A nanobody against a SecDF P1 head subdomain protein

The target was a SecDF P1 head subdomain domain-containing protein from Nonlabens, possibly a single domain of it.

Target sequence: MIKSTFLILLFITLNGCSIFNKKELHLNGHTVEQAENINKTTGKFVDGIYTESVNETSLSHTLEYSPENFYFINYTPVIVARDFKHLSREVSPIGDPVITVELHESAHDKWYEATKKAFQNKSPLFVIVNGKVVSAPMVNSGPISGGRLQISGDFTMDQVSDIIAGIKERNSKI

Starting nanobody, numbered sequentially along the chain: DVQLQASGGGSVQAGGSLRLSCVASQNVFENLIAGWYRQVPGSQRERVALILDKFINKAGSVEGRFTISRDNAKNSIYLQMNNLKPEDSAVYYCRAFGERDYWGQGTQVTVSS

All structures and effects on binding described here were predicted by computation, and none was measured.

1. The first candidate carried L52->Y in the nanobody's CDR2, where the leucine lay against the target's F70. The predicted effect was neutral, and the starting design remained the parent, the best design so far and the basis for further substitutions. The tyrosine rested on F70 as the leucine had. Either an aliphatic or an aromatic side chain can cover a phenyl ring, and the added size and hydroxyl group apparently brought no advantage.

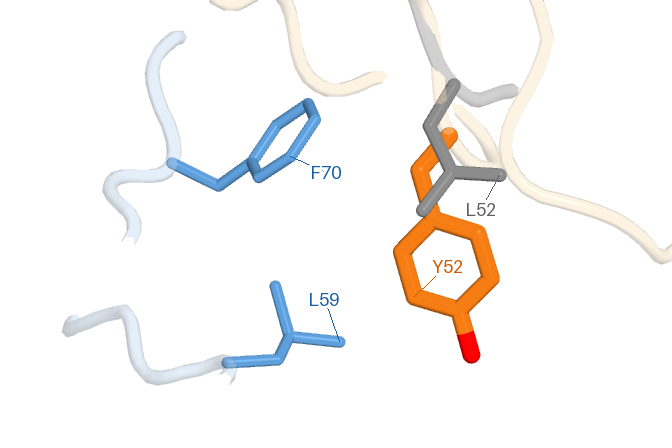
L52->Y beside the target's L59 and F70, with the old side chain in gray, the new one in orange and target residues in blue. Throughout, dashed lines are the polar contacts of just the one model drawn; the text goes by what most predictions agree on, which may be fewer bonds.

2. Next came L50->I/I51->M/F97->I. In CDR2, L50 contacted the target's F70 and F72, while I51 only grazed F70. In CDR3, F97 leaned on the target's E56. Together the substitutions had a negative predicted effect and were dropped. The model could not place this candidate reliably, so its new contacts were unknown. All three positions stayed hydrophobic, which suggested that shape mattered as well as polarity, although no single substitution could be blamed.

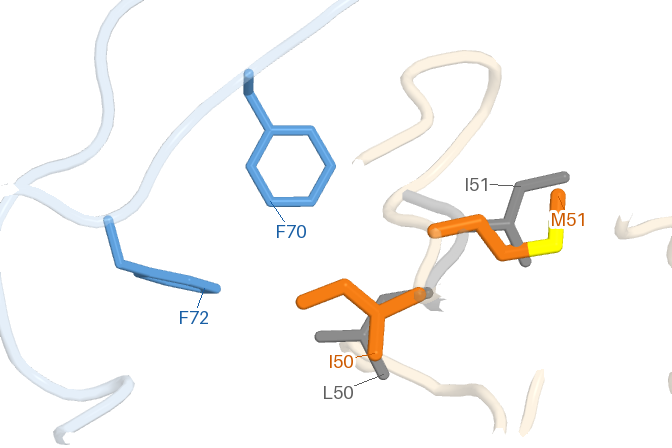
L50->I and I51->M, shown with the target's F70 and F72.

3. L50->G/F55->Y/N57->F altered three contacting residues of CDR2. L50 sat on the target's F70 and F72, and F55 spread across H61, P67, E68 and F70. N57 both touched F70 and hydrogen-bonded to its backbone. The predicted effect was negative, and the parent was kept. No dependable pose emerged. A phenylalanine side chain cannot form the asparagine's hydrogen bond, and glycine removes a side chain while loosening the backbone, so either could have contributed, as could the added hydroxyl at 55.

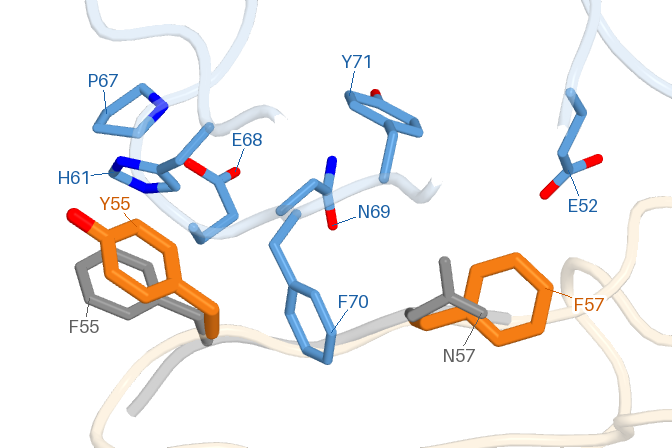
F55->Y and N57->F laid onto the parent's pose, near target residues including H61, P67, E68 and F70.

4. N57->K changed only the CDR2 asparagine that bonded to the backbone of the target's F70. For this substitution the predicted effect was negative, and it was not retained. The binding geometry became uncertain. Lysine can donate hydrogen bonds and might seem suited to a site with several glutamates, but its charge lies at the end of a long, flexible chain. The short amide of asparagine probably met the target backbone at a distance and angle that lysine could not easily match.

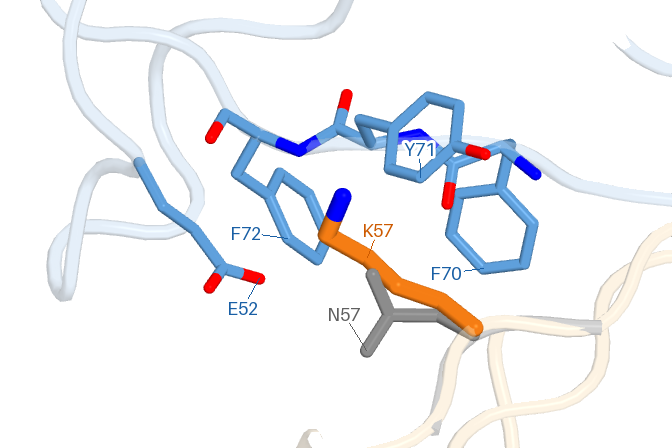
N57->K laid onto the parent's pose, with the target's E52, F70, Y71 and F72.

5. In F55->R/R95->E, the CDR2 phenylalanine that covered the target's H61, P67, E68 and F70 was replaced along with a CDR3 arginine that formed a salt bridge to the target's E56. The pair gave a negative predicted effect and was set aside. The complex was too uncertain for contacts to be read. Glutamate at 95 could have turned an attraction to E56 into a repulsion, and arginine at 55 put a charge where a nonpolar ring had been. The two possible costs could not be separated.

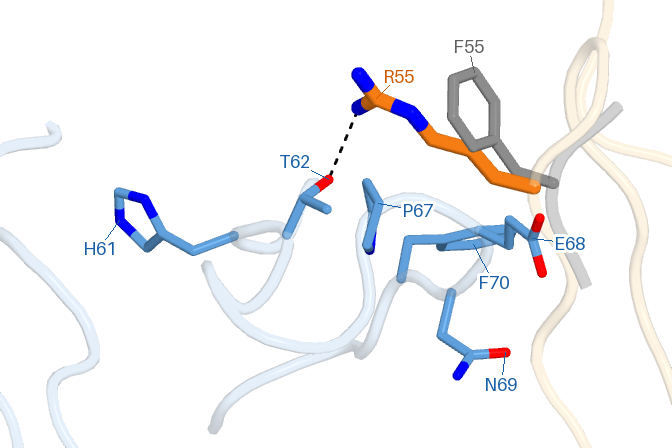
F55->R beside target residues including H61, P67, E68 and F70.

6. L50->W/N57->F/F97->H placed new rings at three nanobody positions. In the parent, L50 met the target's F70 and F72, N57 bonded to the F70 backbone, and F97 touched E56. The parent again stayed, since the predicted effect was negative. The model settled on no trustworthy arrangement. Tryptophan may have crowded the two target phenylalanines, and the side-chain hydrogen bond at 57 was again forfeited. An aromatic patch on a target does not necessarily have room for more rings.

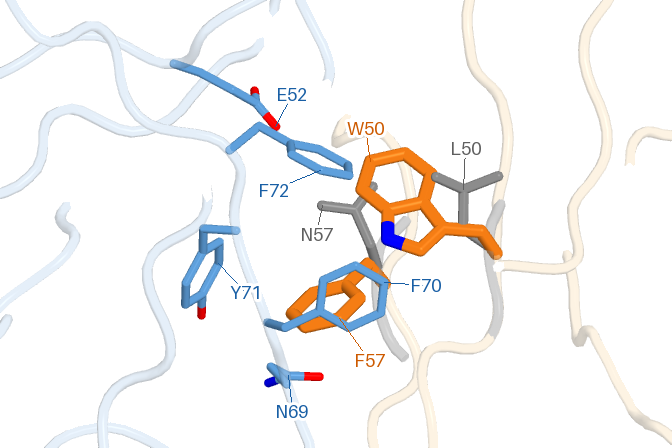
N57->F and L50->W laid onto the parent's pose, near target residues including F70 and F72.

7. The single substitution L50->N replaced the CDR2 leucine lying on the target's F70 and F72. Its predicted effect was negative, and it went no further. No reliable pose was obtained. Asparagine is close to leucine in size, so polarity was the likelier problem. An amide pressed against two phenyl rings would give up its hydrogen bonds to water and find no good replacements.

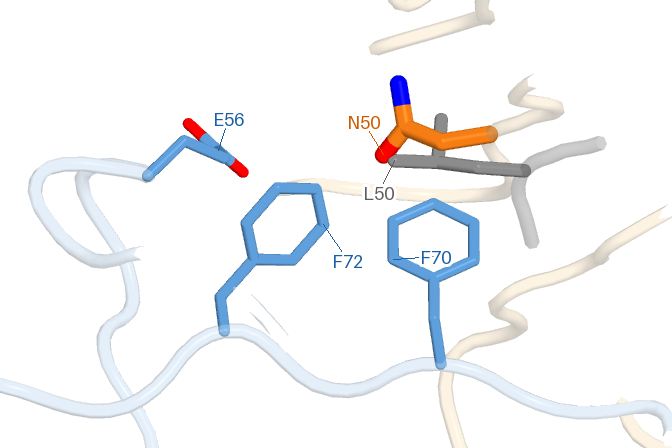
L50->N with the target's E56, F70 and F72.

8. L50->A/L52->K replaced both CDR2 leucines, of which L50 touched the target's F70 and F72, and L52 touched F70. The predicted effect was positive, and this candidate became the parent. A50 kept contact with F72, while K52 lay against F70, as the hydrocarbon stem of a lysine can. Elsewhere, the nanobody's framework Q44 gained a hydrogen bond to the target's N55, framework R47 formed a backbone-to-backbone bond with V54, and F55 reached N69. The target's E56 lost its hydrogen bond from Y37 and its salt bridges from R47 and R95. A smaller, still nonpolar residue at 50 may have let the nanobody settle differently, and the lysine's charge may have suited the acidic site, but neither substitution was tested alone.

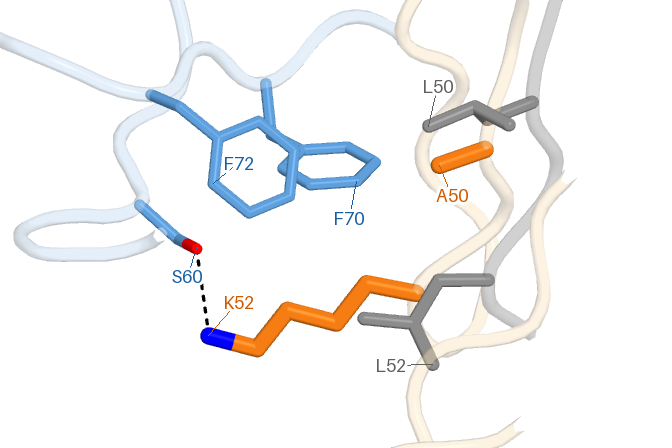
L52->K and L50->A, shown with the target's S60, F70 and F72.

9. I33->T/I51->V shortened two nanobody isoleucines. I33, in CDR1, rested on the target's F72 in the new parent, and I51, in CDR2, had only marginal contact with F70. This combination was negative in its predicted effect and was discarded. T33 contacted F70 instead of F72, while V51 remained at the fringe of F70. The smaller, more polar threonine may have covered the aromatic pair less well, although valine could also have disturbed the support beneath CDR2.

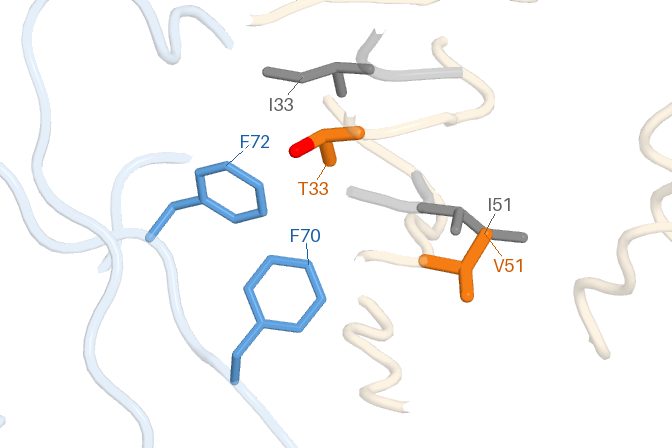
I33->T and I51->V near the target's F70 and F72.

10. K52->T/F97->L changed the CDR2 lysine on the target's F70 and the CDR3 phenylalanine, which in this parent lay on F72. A strongly negative predicted effect followed, and neither substitution was kept. The model lost any convincing placement of the nanobody. Threonine lacks the lysine's reach and charge, and leucine lacks the flat face of phenylalanine. Weakening the contacts with both target rings at once was a plausible cause.

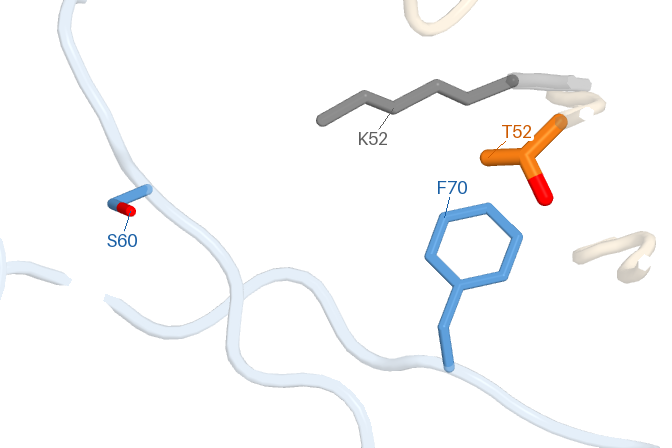
K52->T with the target's S60 and F70.

11. The next candidate, A50->Y/F55->I, altered CDR2 where A50 touched the target's F72 and F55 lay along P67, E68, N69 and F70. Here the predicted effect was strongly negative, leaving the parent unchanged. No credible pose was available to inspect. Tyrosine probably demanded more room than position 50 offered, as tryptophan may have done earlier. Isoleucine, which branches next to the backbone, might also have fitted poorly at 55.

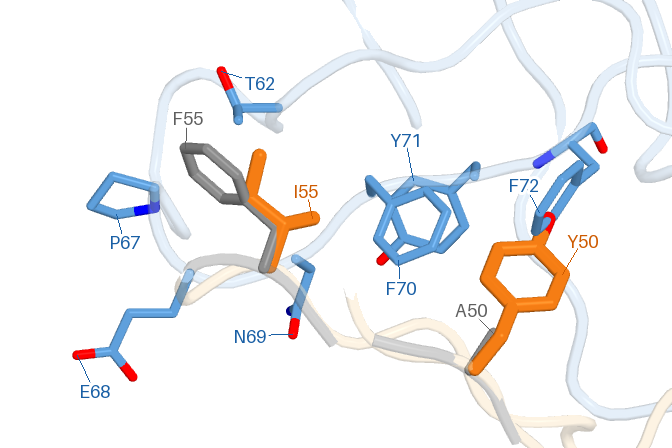
F55->I and A50->Y laid onto the parent's pose, with target residues including P67, E68, N69, F70 and F72.

12. E99->T replaced a CDR3 glutamate that had no persistent contact with the target. The predicted effect was positive, and the substitution was carried forward in a new parent. The threonine had no persistent contact either, so direct interactions did not explain the result. Removing a negative charge may have eased the approach to an acidic surface, or the substitution may have changed the preferred shape of CDR3.

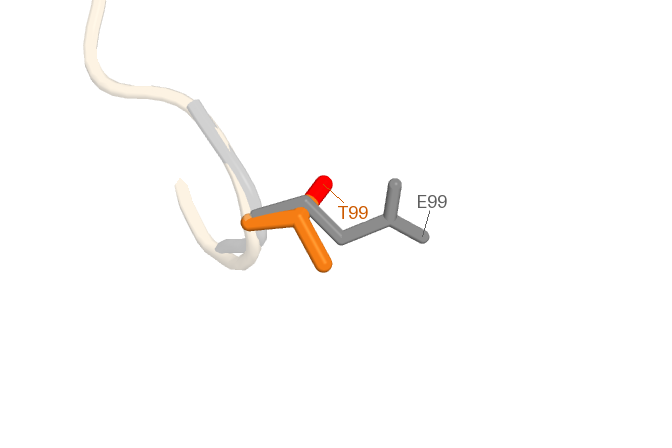
E99->T, with the previous nanobody laid onto the new pose and no target residue close enough to be drawn.

13. K52->R/D53->G/F55->L lay entirely within CDR2. In the parent's model, K52 rested on the target's F70, hydrogen-bonded to T62 and formed a salt bridge with E64. D53 had no lasting target contact, and F55 touched E64, P67, E68, N69 and F70. With a positive predicted effect, this candidate became the parent. R52 kept the T62 bond and the F70 contact but not the salt bridge, G53 stayed clear of the target, and L55 covered only E68, N69 and F70. The nanobody's A50 lost a contact with F70, while I56 gained a backbone hydrogen bond to N69. A smaller residue at 55 and a flexible glycine may have let CDR2 lie better along the target loop, and another negative charge had gone, but the credit belonged to the set as a whole.

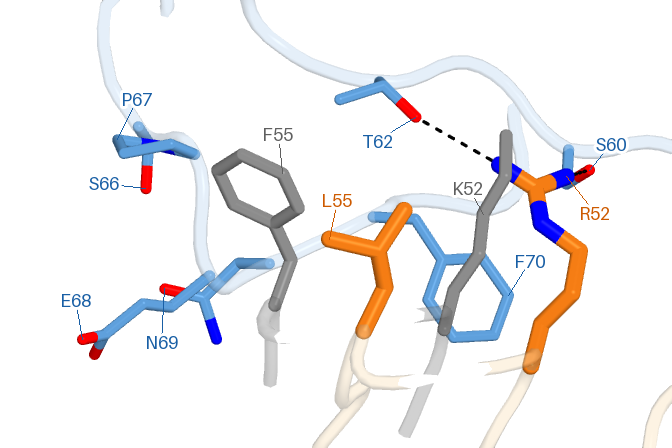
F55->L and K52->R among target residues including T62, E68, N69 and F70.

14. A50->P/L55->Y/R95->V combined two CDR2 substitutions with one in CDR3. A50 contacted the target's F72, L55 lay on E68, N69 and F70, and R95 by now only brushed E56. The predicted effect proved strongly negative, and the parent stood. The nanobody could not be positioned with confidence. Proline removes a backbone hydrogen-bond donor and may have distorted the strand leading into CDR2, though the bulkier tyrosine or the loss of the arginine's charge could also have been responsible.

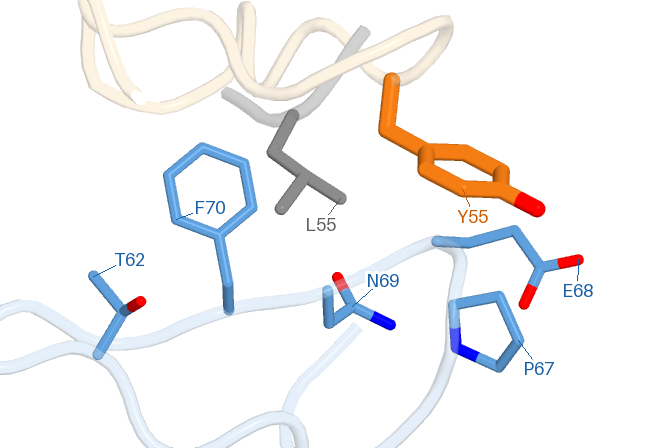
L55->Y beside the target's T62, P67, E68, N69 and F70.

15. K54->R/I56->W changed a CDR2 lysine at the edge of the target's E68 and an isoleucine whose backbone bonded to the backbones of E68 and F70, and also to N69. Their joint predicted effect was negative, so both were dropped. R54 remained peripheral, and W56 preserved the E68 and F70 bonds but lost the one to N69. Salt bridges appeared from the nanobody's R47 to the target's E52 and from the nanobody's E63 to the target's K122, evidently without compensating. The large indole may have shifted the loop enough to weaken its fit.

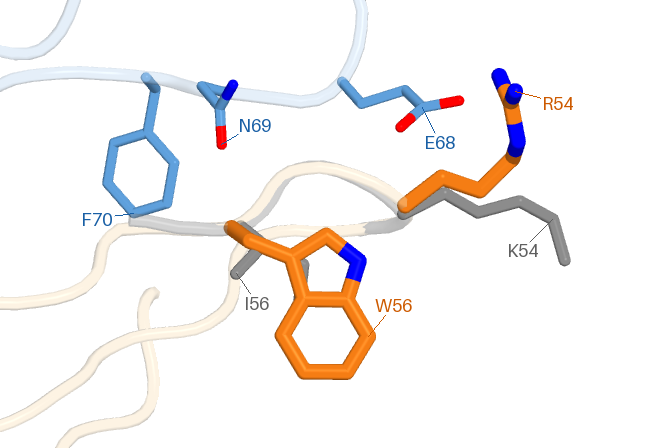
I56->W and K54->R with the target's E68, N69 and F70.

16. R52->Q/I56->N put neutral amides at two CDR2 positions. R52 had bonded to the target's T62 and rested on F70, while the I56 backbone had bonded to E68, N69 and F70. The predicted effect was negative, and the parent was retained. Q52 still touched F70 but lost T62, and N56 kept the E68 and F70 bonds but lost N69. The same two salt bridges appeared as in the previous candidate, while framework residues R45 and W103 lost contact with the target's E56. Glutamine probably lacked the reach for T62. The loss of the N69 bond with both replacements at 56 hinted that isoleucine helped to set the local backbone shape, although each came with a second substitution.

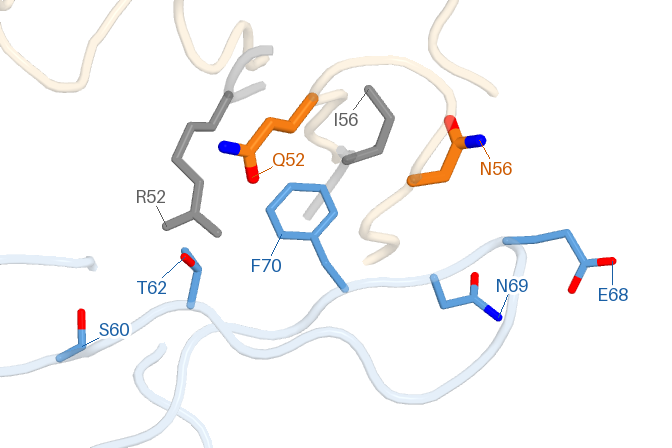
I56->N and R52->Q near the target's S60, T62, E68, N69 and F70.

The best design overall was candidate 13, which differed from the start by L50->A/L52->R/D53->G/F55->L/E99->T. Its predicted binding was far better than that of the starting nanobody, and its modelled interface was moderately confident.

Final sequence: DVQLQASGGGSVQAGGSLRLSCVASQNVFENLIAGWYRQVPGSQRERVAAIRGKLINKAGSVEGRFTISRDNAKNSIYLQMNNLKPEDSAVYYCRAFGTRDYWGQGTQVTVSS

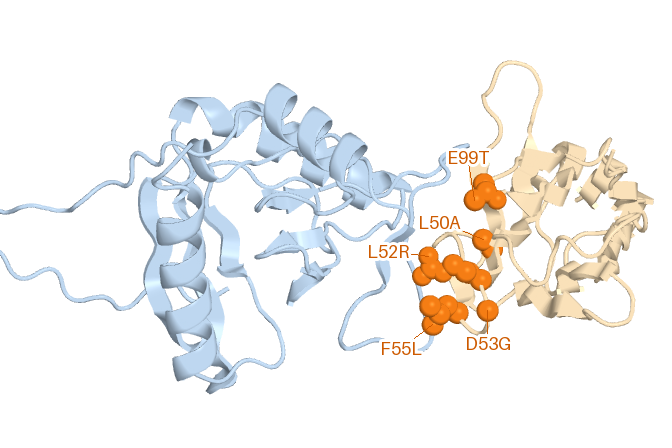
The whole final complex, with the target in pale blue, the nanobody in pale orange and the side chains that differ from the start as orange spheres.

The predictions favored a binder that covered the target's F70 and F72 while hydrogen-bonding along the loop from E68 to F70. Nonpolar I33, A50 and F97 supplied much of that cover. Position 52 did best with a long, basic side chain able to lie on F70 and reach T62, and compact, hydrophobic L55 lay along the loop. I56 provided backbone bonds, and the short amide of N57 bonded to the F70 backbone. The framework formed a second patch, with Q44 on the target's N55, R47 bonded to S53 and V54, and Y37, R45 and W103 against E56. Replacing the acidic residue at 99 was favored even without direct contact, and the same may have held at 53.

The predictions argued most directly against asparagine at 50 and lysine at 57, each tested alone. On the weaker evidence of combined substitutions, they also disfavored large rings or proline at 50, phenylalanine at 57, shorter polar residues at 33 and 52, and replacement of I56 or F97. Extra salt bridges were a poor guide, since the preferred designs gave some up while gaining backbone hydrogen bonds.